Designing an antibody Fv against an archaeal phage tail assembly protein

The target is a phage tail assembly protein from Archaea, possibly a single domain of it: MSELDILVGKPMTKNIGGVELTLHPLTLEDFDVAVQAASDDDQVRAKGIIALVKRTLEKSYPNEKNLMKKIGLRYMADLVTFCLEVNGLSGETTPLEKGGDQQMKSDSQG

The starting Fv has a heavy chain (HC) and a light chain (LC), each numbered sequentially: VH: EVQLVESGGGLIQPGGSLRLSCAASGLTFISLFHHWVRQAPGKGLEWVSVLFLGVFKNYADSVKGRFTISRNNSKNTLYLQMNSLRAEDTAIYYCARSFSPERQSWGQGTLVTVSS VL: DIQMTQSPSSVSASVGDRVTITCRASQGIDDYLAWYQQKPGKAPQLLIYAASSLASGVPPRFSGSGSGTDFTLTITSLQPEDFASYYCQQEDLLQGYTFGGGTKVEIK

Predicted complex (target, then binder):
Amino acid sequence: MSELDILVGKPMTKNIGGVELTLHPLTLEDFDVAVQAASDDDQVRAKGIIALVKRTLEKSYPNEKNLMKKIGLRYMADLVTFCLEVNGLSGETTPLEKGGDQQMKSDSQG
Amino acid sequence: EVQLVESGGGLIQPGGSLRLSCAASGLTFISLFHHWVRQAPGKGLEWVSVLFLGVFKNYADSVKGRFTISRNNSKNTLYLQMNSLRAEDTAIYYCARSFSPERQSWGQGTLVTVSS
Amino acid sequence: DIQMTQSPSSVSASVGDRVTITCRASQGIDDYLAWYQQKPGKAPQLLIYAASSLASGVPPRFSGSGSGTDFTLTITSLQPEDFASYYCQQEDLLQGYTFGGGTKVEIK
């Protein structure tokens, strides 16, 4: 086993629309999309997030053709959210727990 | 804990306009969804509007064409522009922000009263 | 907008009782349904998301079930802090985020 395997991102599984989706994180070669998805410009960021969803689906289901043409638009919100989580772009916290003491991260402690 | 504080509520006559603000403090997490939800005195919750990804907007049928949701990223502030106000718009207006349903924050609400 | 029909509008119950609240969507919404608790003078708090998933910190006496058009919130042993109003909400970017009419759970 290569010692570099520690740096390979871990897949995640979530139920969307009654389907168990297992998504694999993007890699360093996709840094362009990650930068775009973090833009302060709403139009650039929205486009970057959609591109990130597309690449994540294609990486995770390489044998499924035309997924972006087949998946219903009602699932867009869940797919955006899940793809950002899989790629570590959802912020500092894992599944929703009280993170009440961590003012440095977000001043989210009210 | 993230704090959301609504402001801009008050008493206004029918046909008037108000702009509500929702200022966020302590947030460092991505909020993909921004909502306005209202509650008339003694009544249930009514969803008013959503802003998704800062670009996609949707509205309840009862407010379409009269209300506009928007935000200013640099001020970390969400807005609701309310025009052509009616008596039935009288409510406490809450803002809410989320990354996902299980990671959300709500404000305490601001009262809008539409009355002659 | 999708209509959410919630029932009952109120229920009188005692500590320890089992309470069941239902919501019906006017069209299929898969599992895109949340349940909220609201106490007087406070903003709503999430209990259940994705029809059946418990939000963090919510006691296991709360459970959600259903998919499609018919959904249920169950409290298996009512506690004093559970006397509140409860709302279902469907979640759809295109159809909106419609709430049910609410259920007030009152002490008997």
């Amino acid at each position: 086993m290569s010692e570099l395997d520690i740096l390979v991102g871990k897949p995640m599984t979530k139920n969307i629309g009654g389907v168990e989706l297992t998504l694999h994180p993007l890699t360093l070669e996709d840094f362009d999309v990650a930068v775009q998805a973090a833009s302060d410009d709403d139009q650039v960021r929205a486009k970057g997030i959609i591109a990130l969803v597309k690449r994540t689906l294609e990486k995770s289901y390489p044998n499924e053709k035309n997924l972006m043409k087949k998946i219903g638009l009602r699932y867009m919100a869940d797919l955006v959210t899940f793809c950002l989580e899989v790629n570590g772009l959802s912020g500092e916290t894992t599944p929703l727990e009280k993170g009440g003491d961590q003012q440095m991260k977000s001043d989210s402690q009210g | 804990e993230v704090q959301l504080v609504e402001s801009g509520g008050g008493l206004i006559q029918p046909g008037g306009s108000l702009r509500l603000s929702c200022a966020a403090s302590g947030l460092t997490f991505i909020s993909l969804f921004h909502h306005w939800v209202r509650q008339a005195p003694g009544k249930g919750l009514e969803w008013v509007s959503v802003l998704f990804l800062g670009v996609f907007k949707n509205y309840a049928d009862s407010v379409k064409g009269r209300f506009t949701i928007s935000r200013n990223n640099s001020k970390n502030t969400l807005y609701l522009q309310m025009n052509s106000l009616r008596a039935e718009d009288t409510a406490i207006y809450y803002c809410a922000r989320s990354f996902s349903p299980e990671r959300q924050s709500w404000g305490q609400g601001t009262l809008v009263t539409v009355s002659s | 907008d999708i209509q959410m029909t919630q029932s009952p509008s109120s229920v009188s119950a005692s500590v320890g009782d089992r309470v069941t609240i239902t919501c019906r969507a006017s069209q299929g919404i898969d599992d895109y349904l949340a349940w909220y608790q609201q106490k007087p003078g406070k903003a709503p708090q999430l209990l259940i998301y994705a029809a059946s998933s418990l939000a963090s910190g919510v006691p296991p006496r709360f459970s959600g079930s259903g998919s499609g058009t018919d959904f249920t919130l169950t409290i298996t042993s009512l506690q004093p802090e559970d006397f509140a109003s409860y709302y279902c909400q469907q979640e759809d970017l295109l159809q909106g985020y419609t709430f049910g009419g609410g259920t007030k759970v009152e002490i008997k």

All structures and binding changes here are computed predictions, and none has been checked by measurement.

Q: What happens when HC Phe29 to Tyr is combined with LC Ala55 to Gln?

A: Computed binding goes up, and this becomes the current lead. HC Phe29 rested against target Glu92, whereas the tyrosine only grazes Gly91 and Glu92. LC position 55 makes no lasting contact in either form. The Fv repositions, and HC Arg71 loses its salt bridge to target Asp42. These contacts do not explain the gain, and neither mutation can claim it alone.

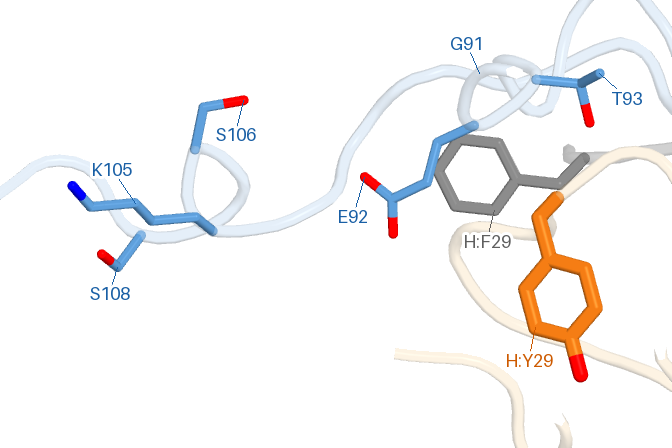
HC Phe29 to Tyr near target Gly91, Glu92 and Thr93, with the old side chain gray, the new one orange and target residues blue. Each close-up shows one of several predicted models, with close polar atoms joined by dashes; the text follows the consensus of the predictions, so the two can differ.

Q: What does HC Arg97 to Gln do?

A: It is predicted to be tolerated, with no real change, so the current lead stays. The binding position moves, but neither side chain at this CDR-H3 site holds onto the target. Its positive charge appears dispensable.

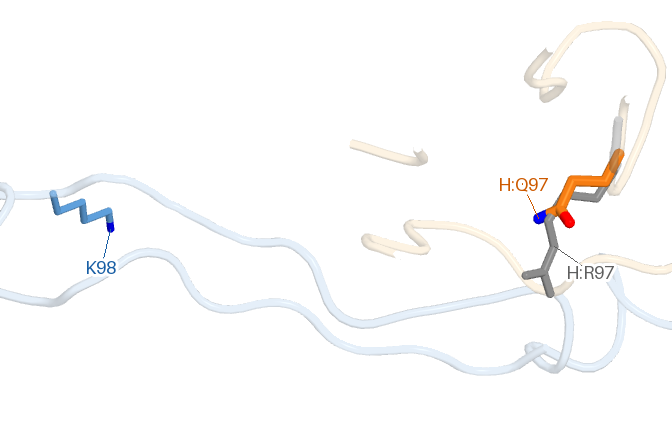
HC Arg97 to Gln, shown with target Lys98.

Q: How about HC Phe99 to Gln?

A: This step is predicted to destabilize the complex and is dropped. The phenylalanine lies against target Thr81, Leu84, Glu85 and Ser90. As the Fv shifts, glutamine keeps the main-chain hydrogen bond to Thr81 and adds one to the backbone of Ser90, but packs only against Ser90. The new polar bond probably cannot repay the loss of a broad ring covering the target helix.

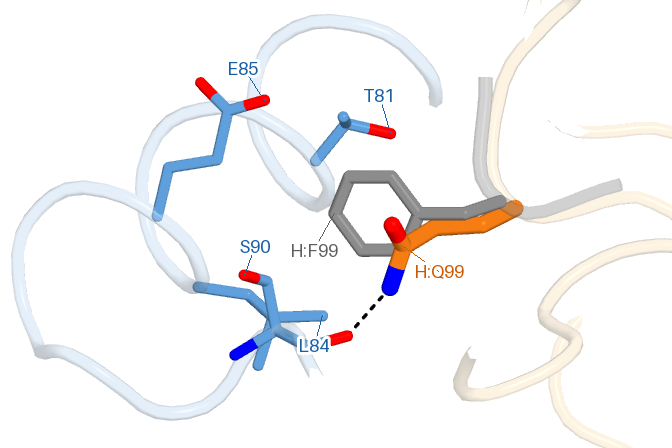
HC Phe99 to Gln among target Thr81, Leu84, Glu85 and Ser90.

Q: What comes of HC Ile30 to Arg?

A: The variant is predicted to bind better and takes over as the current lead. Isoleucine leaned on target Thr93. With the Fv resettled, arginine hydrogen bonds to the backbone of target Ala37 and Leu89, while its own main chain pairs with that of Ser90. Arginine is long and rich in hydrogen bond donors, which likely lets it link backbone carbonyls far apart in the target sequence.

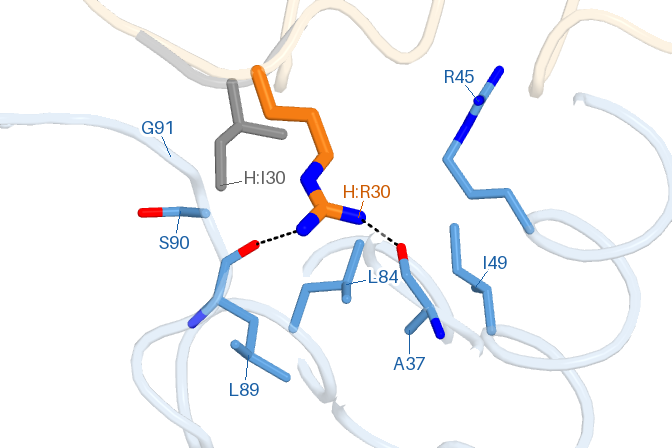
HC Ile30 to Arg with target Ala37, Leu84, Leu89 and Ser90.

Q: What is the effect of HC Leu53 to Lys with HC Ser105 to Arg?

A: Computed binding goes down sharply, and the pair is discarded. The variant cannot be placed reliably on the target, so its contacts are unknown. HC Leu53 sat lightly against target Asp42, Arg45, Ala46, Ile49 and Val80, while HC Ser105 had no stable contact. A lysine may be unwelcome beside Arg45 and those nonpolar residues, though either mutation could be responsible.

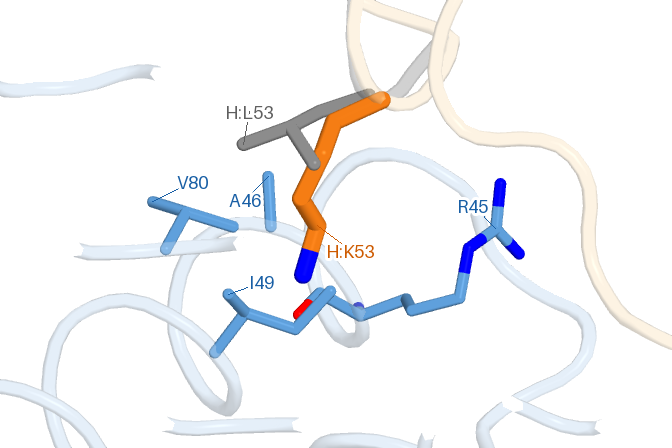
HC Leu53 to Lys, laid onto the earlier design's pose, near target Arg45, Ala46, Ile49 and Val80.

Q: What changes with LC Leu94 to Trp?

A: Predicted binding holds level, and the current lead is unchanged. Leucine touched target Leu73. Tryptophan keeps that contact, reaches Met76 and hydrogen bonds to the Leu73 backbone, presumably through its ring NH. The site has room for a larger side chain, but the extra contacts bring no clear benefit here.

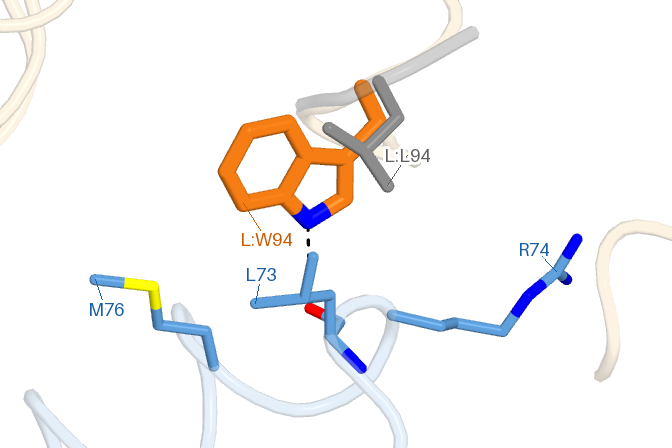
LC Leu94 to Trp beside target Leu73, Arg74 and Met76.

Q: How does HC Phe52 to Ile fare alongside HC Leu53 to Met?

A: The pair is predicted to be highly damaging and is not kept. HC Phe52 covered target Met76 and Val80, and isoleucine loses touch with both. The methionine settles against target Ile49 and Val80, and LC Leu93 picks up Met76. Losing the ring from this hydrophobic patch is a plausible cause, although the methionine may share the blame.

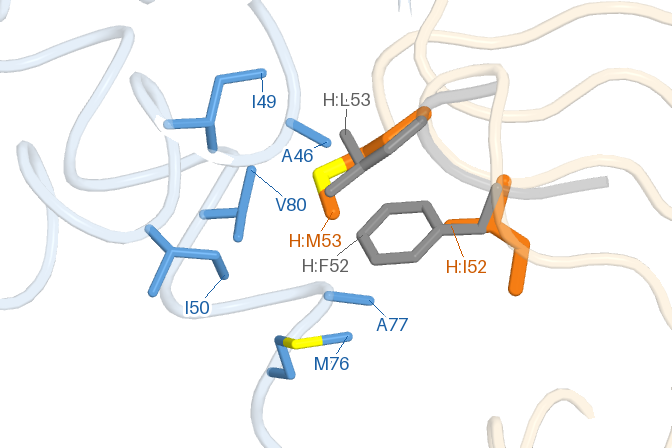
HC Phe52 to Ile and HC Leu53 to Met with target Ile49, Met76, Ala77 and Val80.

Q: What about HC Pro101 to Leu, HC Glu102 to Leu and LC Tyr32 to Arg together?

A: This variant is predicted to bind worse, so the current lead stands. Neither HC position engages the target steadily, before or after. LC Tyr32 lay against target Tyr75 and Asp78 and hydrogen bonded to Asp78. In a shifted complex, arginine offers only a salt bridge to Asp78. That may be a poor trade for aromatic packing, though removing the proline could also disturb CDR-H3.

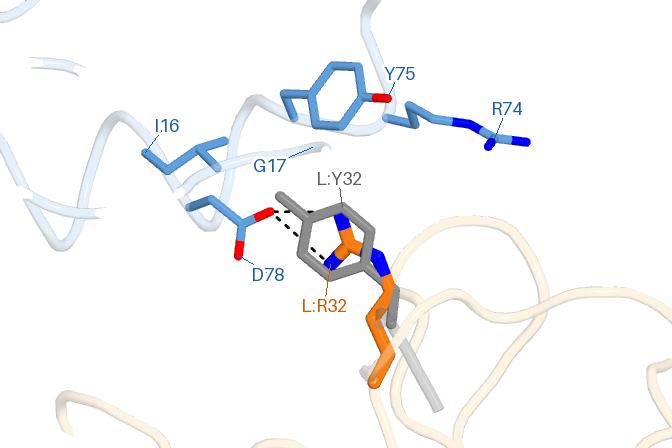
LC Tyr32 to Arg near target Arg74, Tyr75 and Asp78.

Q: What follows from HC Val55 to Asn, HC Phe99 to Tyr and HC Arg103 to Ser?

A: They are predicted to destabilize the complex severely and are set aside. No trustworthy bound structure emerges. In the current lead, HC Val55 nestles against target Asp42, Gln43 and Ala46, HC Phe99 covers Thr81, Leu84 and Ser90, and HC Arg103 forms a salt bridge with Glu85. Each mutation alters a working contact, so the damage cannot be traced to any one.

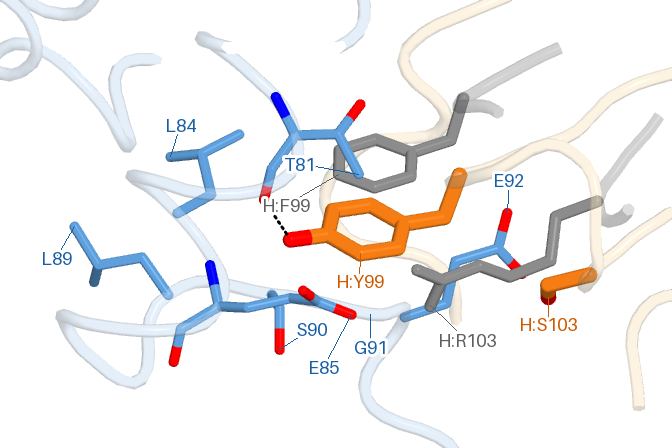
HC Phe99 to Tyr and HC Arg103 to Ser with target Thr81, Leu84, Glu85 and Ser90.

Q: Where do HC Phe99 to Thr, HC Glu102 to Tyr and LC Gly28 to Asp take the design?

A: Computed binding goes far down, and the current lead remains. Threonine gives up target Thr81, Leu84 and Ser90 for a hydrogen bond with Glu92. The new tyrosine bonds to target Glu85, and LC position 28 keeps its main-chain bond to Arg74. As the Fv moves, HC Arg30 trades its bonds to target Ala37 and Leu89 for a salt bridge with Asp40, and LC Asp30 loses its salt bridge to Arg74. Removing the Phe99 ring may help unseat these anchors.

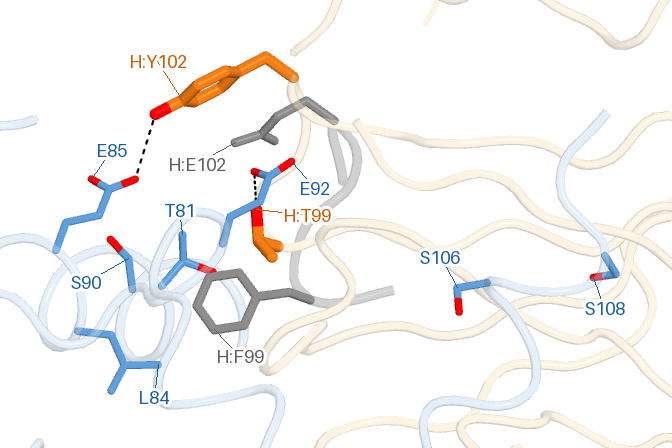
HC Phe99 to Thr and HC Glu102 to Tyr with target Thr81, Leu84, Glu85 and Glu92.

Q: What does HC Gln104 to Arg do by itself?

A: It is predicted to bind much worse and is rejected. Neither residue makes a persistent target contact. The Fv shifts, with HC Phe52 meeting target Ala77 and HC Arg103 bonding to the Ser90 backbone, but that does not account for the loss. An indirect effect on the shape of CDR-H3 is possible.

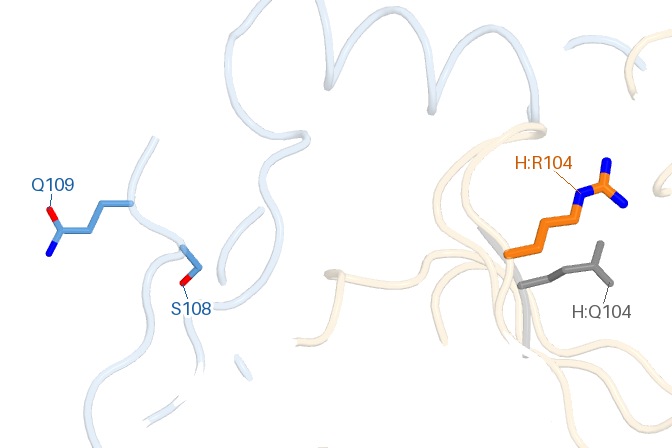
HC Gln104 to Arg, shown with target Ser108 and Gln109.

Q: How do HC Ser100 to Thr, LC Tyr32 to Ala and LC Ser56 to Asp play out?

A: This step is predicted to be very damaging and goes no further. The complex rearranges, threonine presses closer to target Thr81 than serine did, and LC position 56 stays out of contact. Alanine loses everything LC Tyr32 had with target Tyr75 and Asp78. As with the arginine variant, the missing ring is a likely contributor, though it is not isolated.

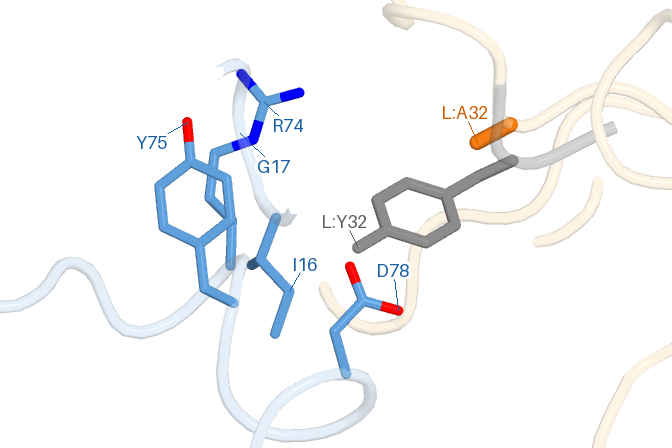
LC Tyr32 to Ala near target Arg74, Tyr75 and Asp78.

Q: What is the result of HC Tyr29 to Phe, HC Phe33 to Lys and LC Asp30 to Ala?

A: The trio is predicted to be tolerated, with no clear gain, so it is not adopted. HC position 29 stays marginal, and lysine merely brushes target Ala77, where HC Phe33 had packed. Alanine forfeits the salt bridge to target Arg74 and the hydrogen bond to Tyr75. Meanwhile the Fv shifts, HC Leu32 gains target Val80 and Thr81, and HC Phe52 leaves Val80 and gains Ala77. This repacking may offset the losses.

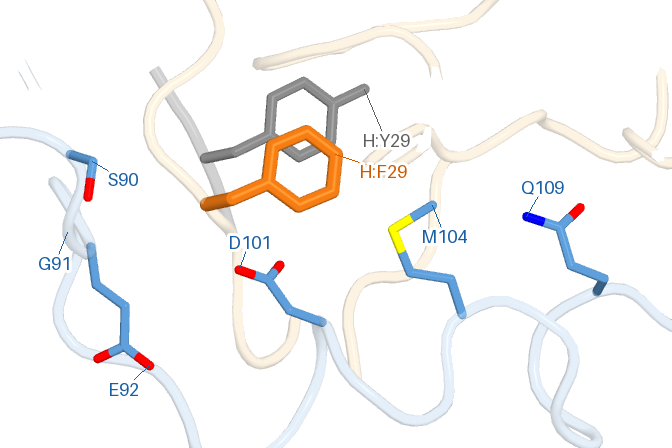
HC Tyr29 to Phe beside target Ser90, Gly91 and Glu92.

Q: What about HC Thr28 to Ser, HC Ser105 to Ala and LC Gly28 to Leu?

A: Computed binding is essentially unchanged, as is the current lead. HC position 28 goes from a glancing contact to a main-chain hydrogen bond with target Glu92, while LC position 28 loses its main-chain bond to Arg74. HC position 105 remains out of contact. The gain and loss may cancel, or both may matter little.

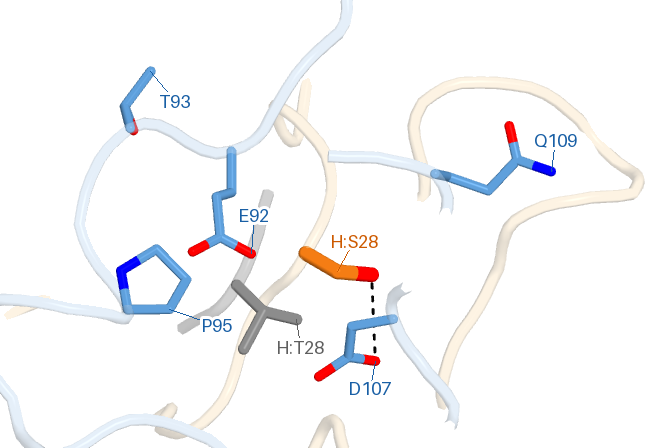
HC Thr28 to Ser near target Glu92, Thr93 and Pro95.

Q: How does HC Leu53 to Phe do with HC Ser105 to Asp?

A: The pair is predicted to destabilize the complex greatly and is left behind. Phenylalanine packs more extensively than leucine, against target Ala46, Ile49, Ile50 and Val80, while the aspartate finds no partner. Elsewhere, LC Tyr32 loses its packing with target Tyr75. A bulky ring might strain the fit, or a charge at HC position 105 might upset CDR-H3, and this step cannot tell which.

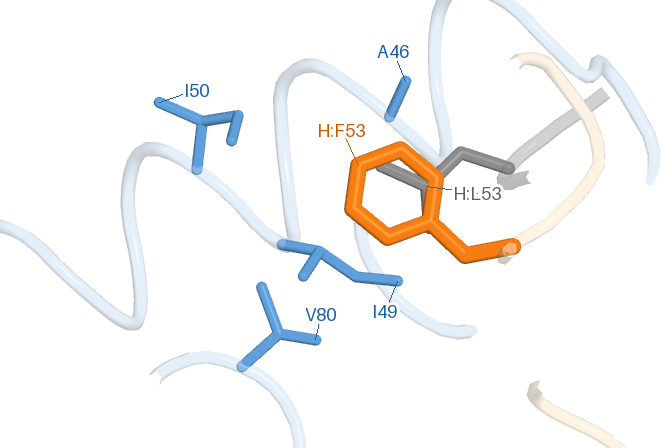
HC Leu53 to Phe among target Ala46, Ile49, Ile50 and Val80.

Q: What happens with HC Tyr29 to Phe alone?

A: It is predicted to be neutral, and the current lead keeps its tyrosine. Both rings just skim target Ser90, Gly91 and Glu92, so the hydroxyl seems to add little in this design.

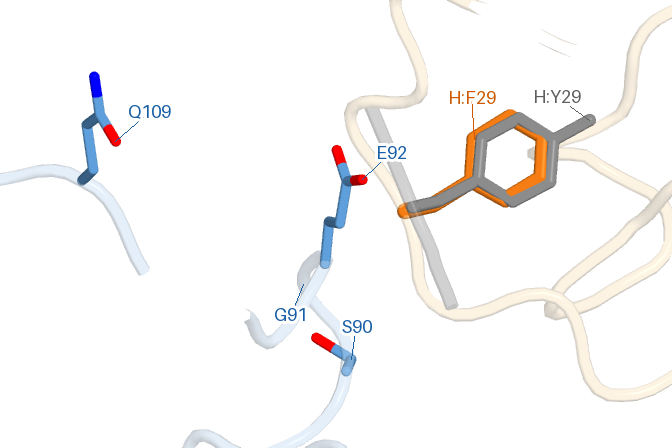
HC Tyr29 to Phe with target Ser90, Gly91, Glu92 and Gln109.

Q: What comes of HC Phe33 to Gln, LC Glu91 to Gln and LC Leu94 to Trp?

A: The combination is predicted to be advantageous and becomes the current lead. Tryptophan again rests on target Leu73 and bonds to its backbone. HC Gln33 has only faint contact with target Ala77, and LC position 91 has no steady contact either way. The Fv adjusts so that HC Phe52 takes up Ala77 and HC Leu32 takes over Val80. Tryptophan alone was neutral, so the gain probably involves one or both glutamines, though the contacts do not show how.

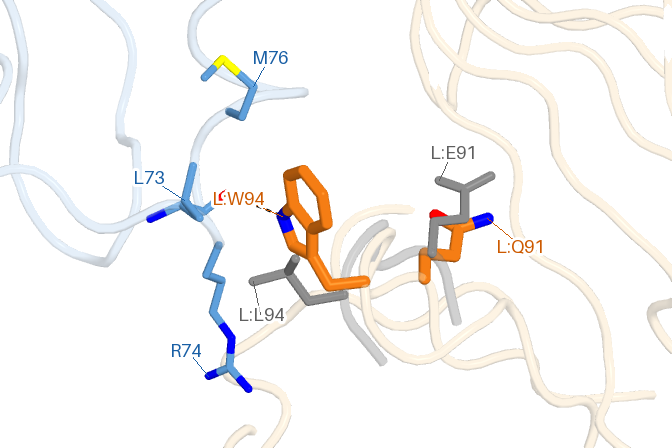
LC Leu94 to Trp and LC Glu91 to Gln with target Leu73, Arg74 and Met76.

Q: In this new setting, what does HC Tyr29 to Phe do?

A: Computed binding stays about the same, and tyrosine is retained. Either ring sits loosely by target Ser90, Gly91 and Glu92, again suggesting that the hydroxyl is optional.

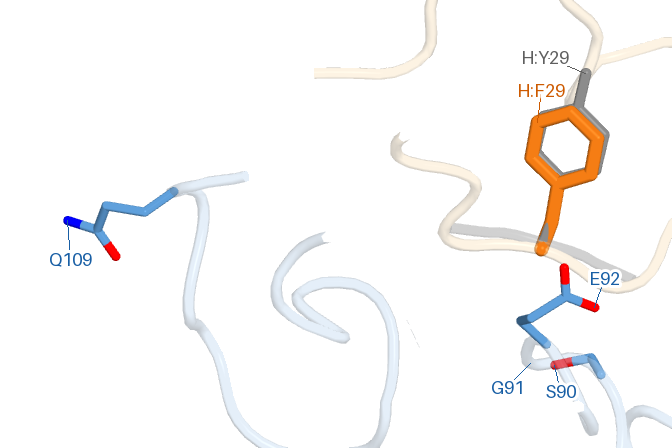
HC Tyr29 to Phe in the updated design, near target Ser90, Gly91 and Glu92.

The best design overall carries HC Phe29 to Tyr, Ile30 to Arg and Phe33 to Gln, plus LC Ala55 to Gln, Glu91 to Gln and Leu94 to Trp. It is predicted to bind far better than the start, with a confidently modelled interface.

Its sequence is: VH: EVQLVESGGGLIQPGGSLRLSCAASGLTYRSLQHHWVRQAPGKGLEWVSVLFLGVFKNYADSVKGRFTISRNNSKNTLYLQMNSLRAEDTAIYYCARSFSPERQSWGQGTLVTVSS VL: DIQMTQSPSSVSASVGDRVTITCRASQGIDDYLAWYQQKPGKAPQLLIYAASSLQSGVPPRFSGSGSGTDFTLTITSLQPEDFASYYCQQQDLWQGYTFGGGTKVEIK

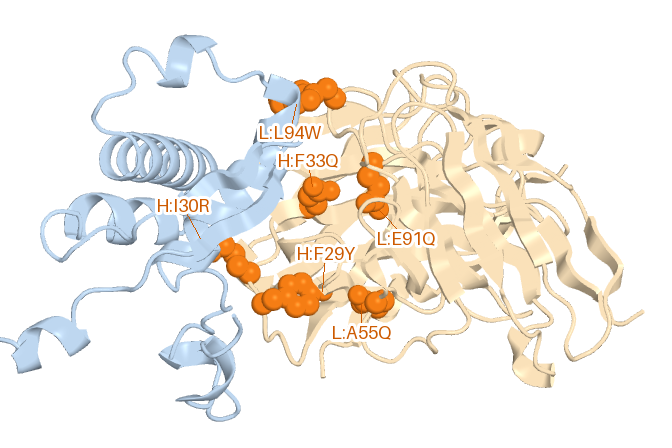
The whole final complex, with the target pale blue, the binder pale orange and side chains that differ from the start as orange spheres.

So what does this target want? The predictions favor nonpolar and aromatic cover along its helical stretch from Leu73 to Glu85. The best-supported requirements are arginine at HC position 30, bonding to the target backbone at Ala37 and Leu89, and phenylalanine at HC position 99, covering Thr81 and Leu84. Evidence from combined mutations also favors keeping HC Phe52 over target Met76 and Ala77, LC Tyr32 at Tyr75 and Asp78, and the modest aliphatic side chains of HC Leu53 and HC Val55 near Ile49 and Ala46.

In the final model, HC Leu32 adds packing against target Val80 and Leu84, HC Asn73 hydrogen bonds to Asp40 and Asp42, and LC Asp30 and LC Asp92 pair with Arg74, although LC Asp30 could be lost in one combination. There is latitude at HC positions 29, 33 and 97, and LC position 94 accepts leucine or tryptophan.

The predictions argue against trading the central aromatic rings for smaller or polar side chains, even when a new hydrogen bond or salt bridge appears. They also disfavor arginine at HC position 104 and, less certainly, a charge at HC position 105, although neither site holds the target directly.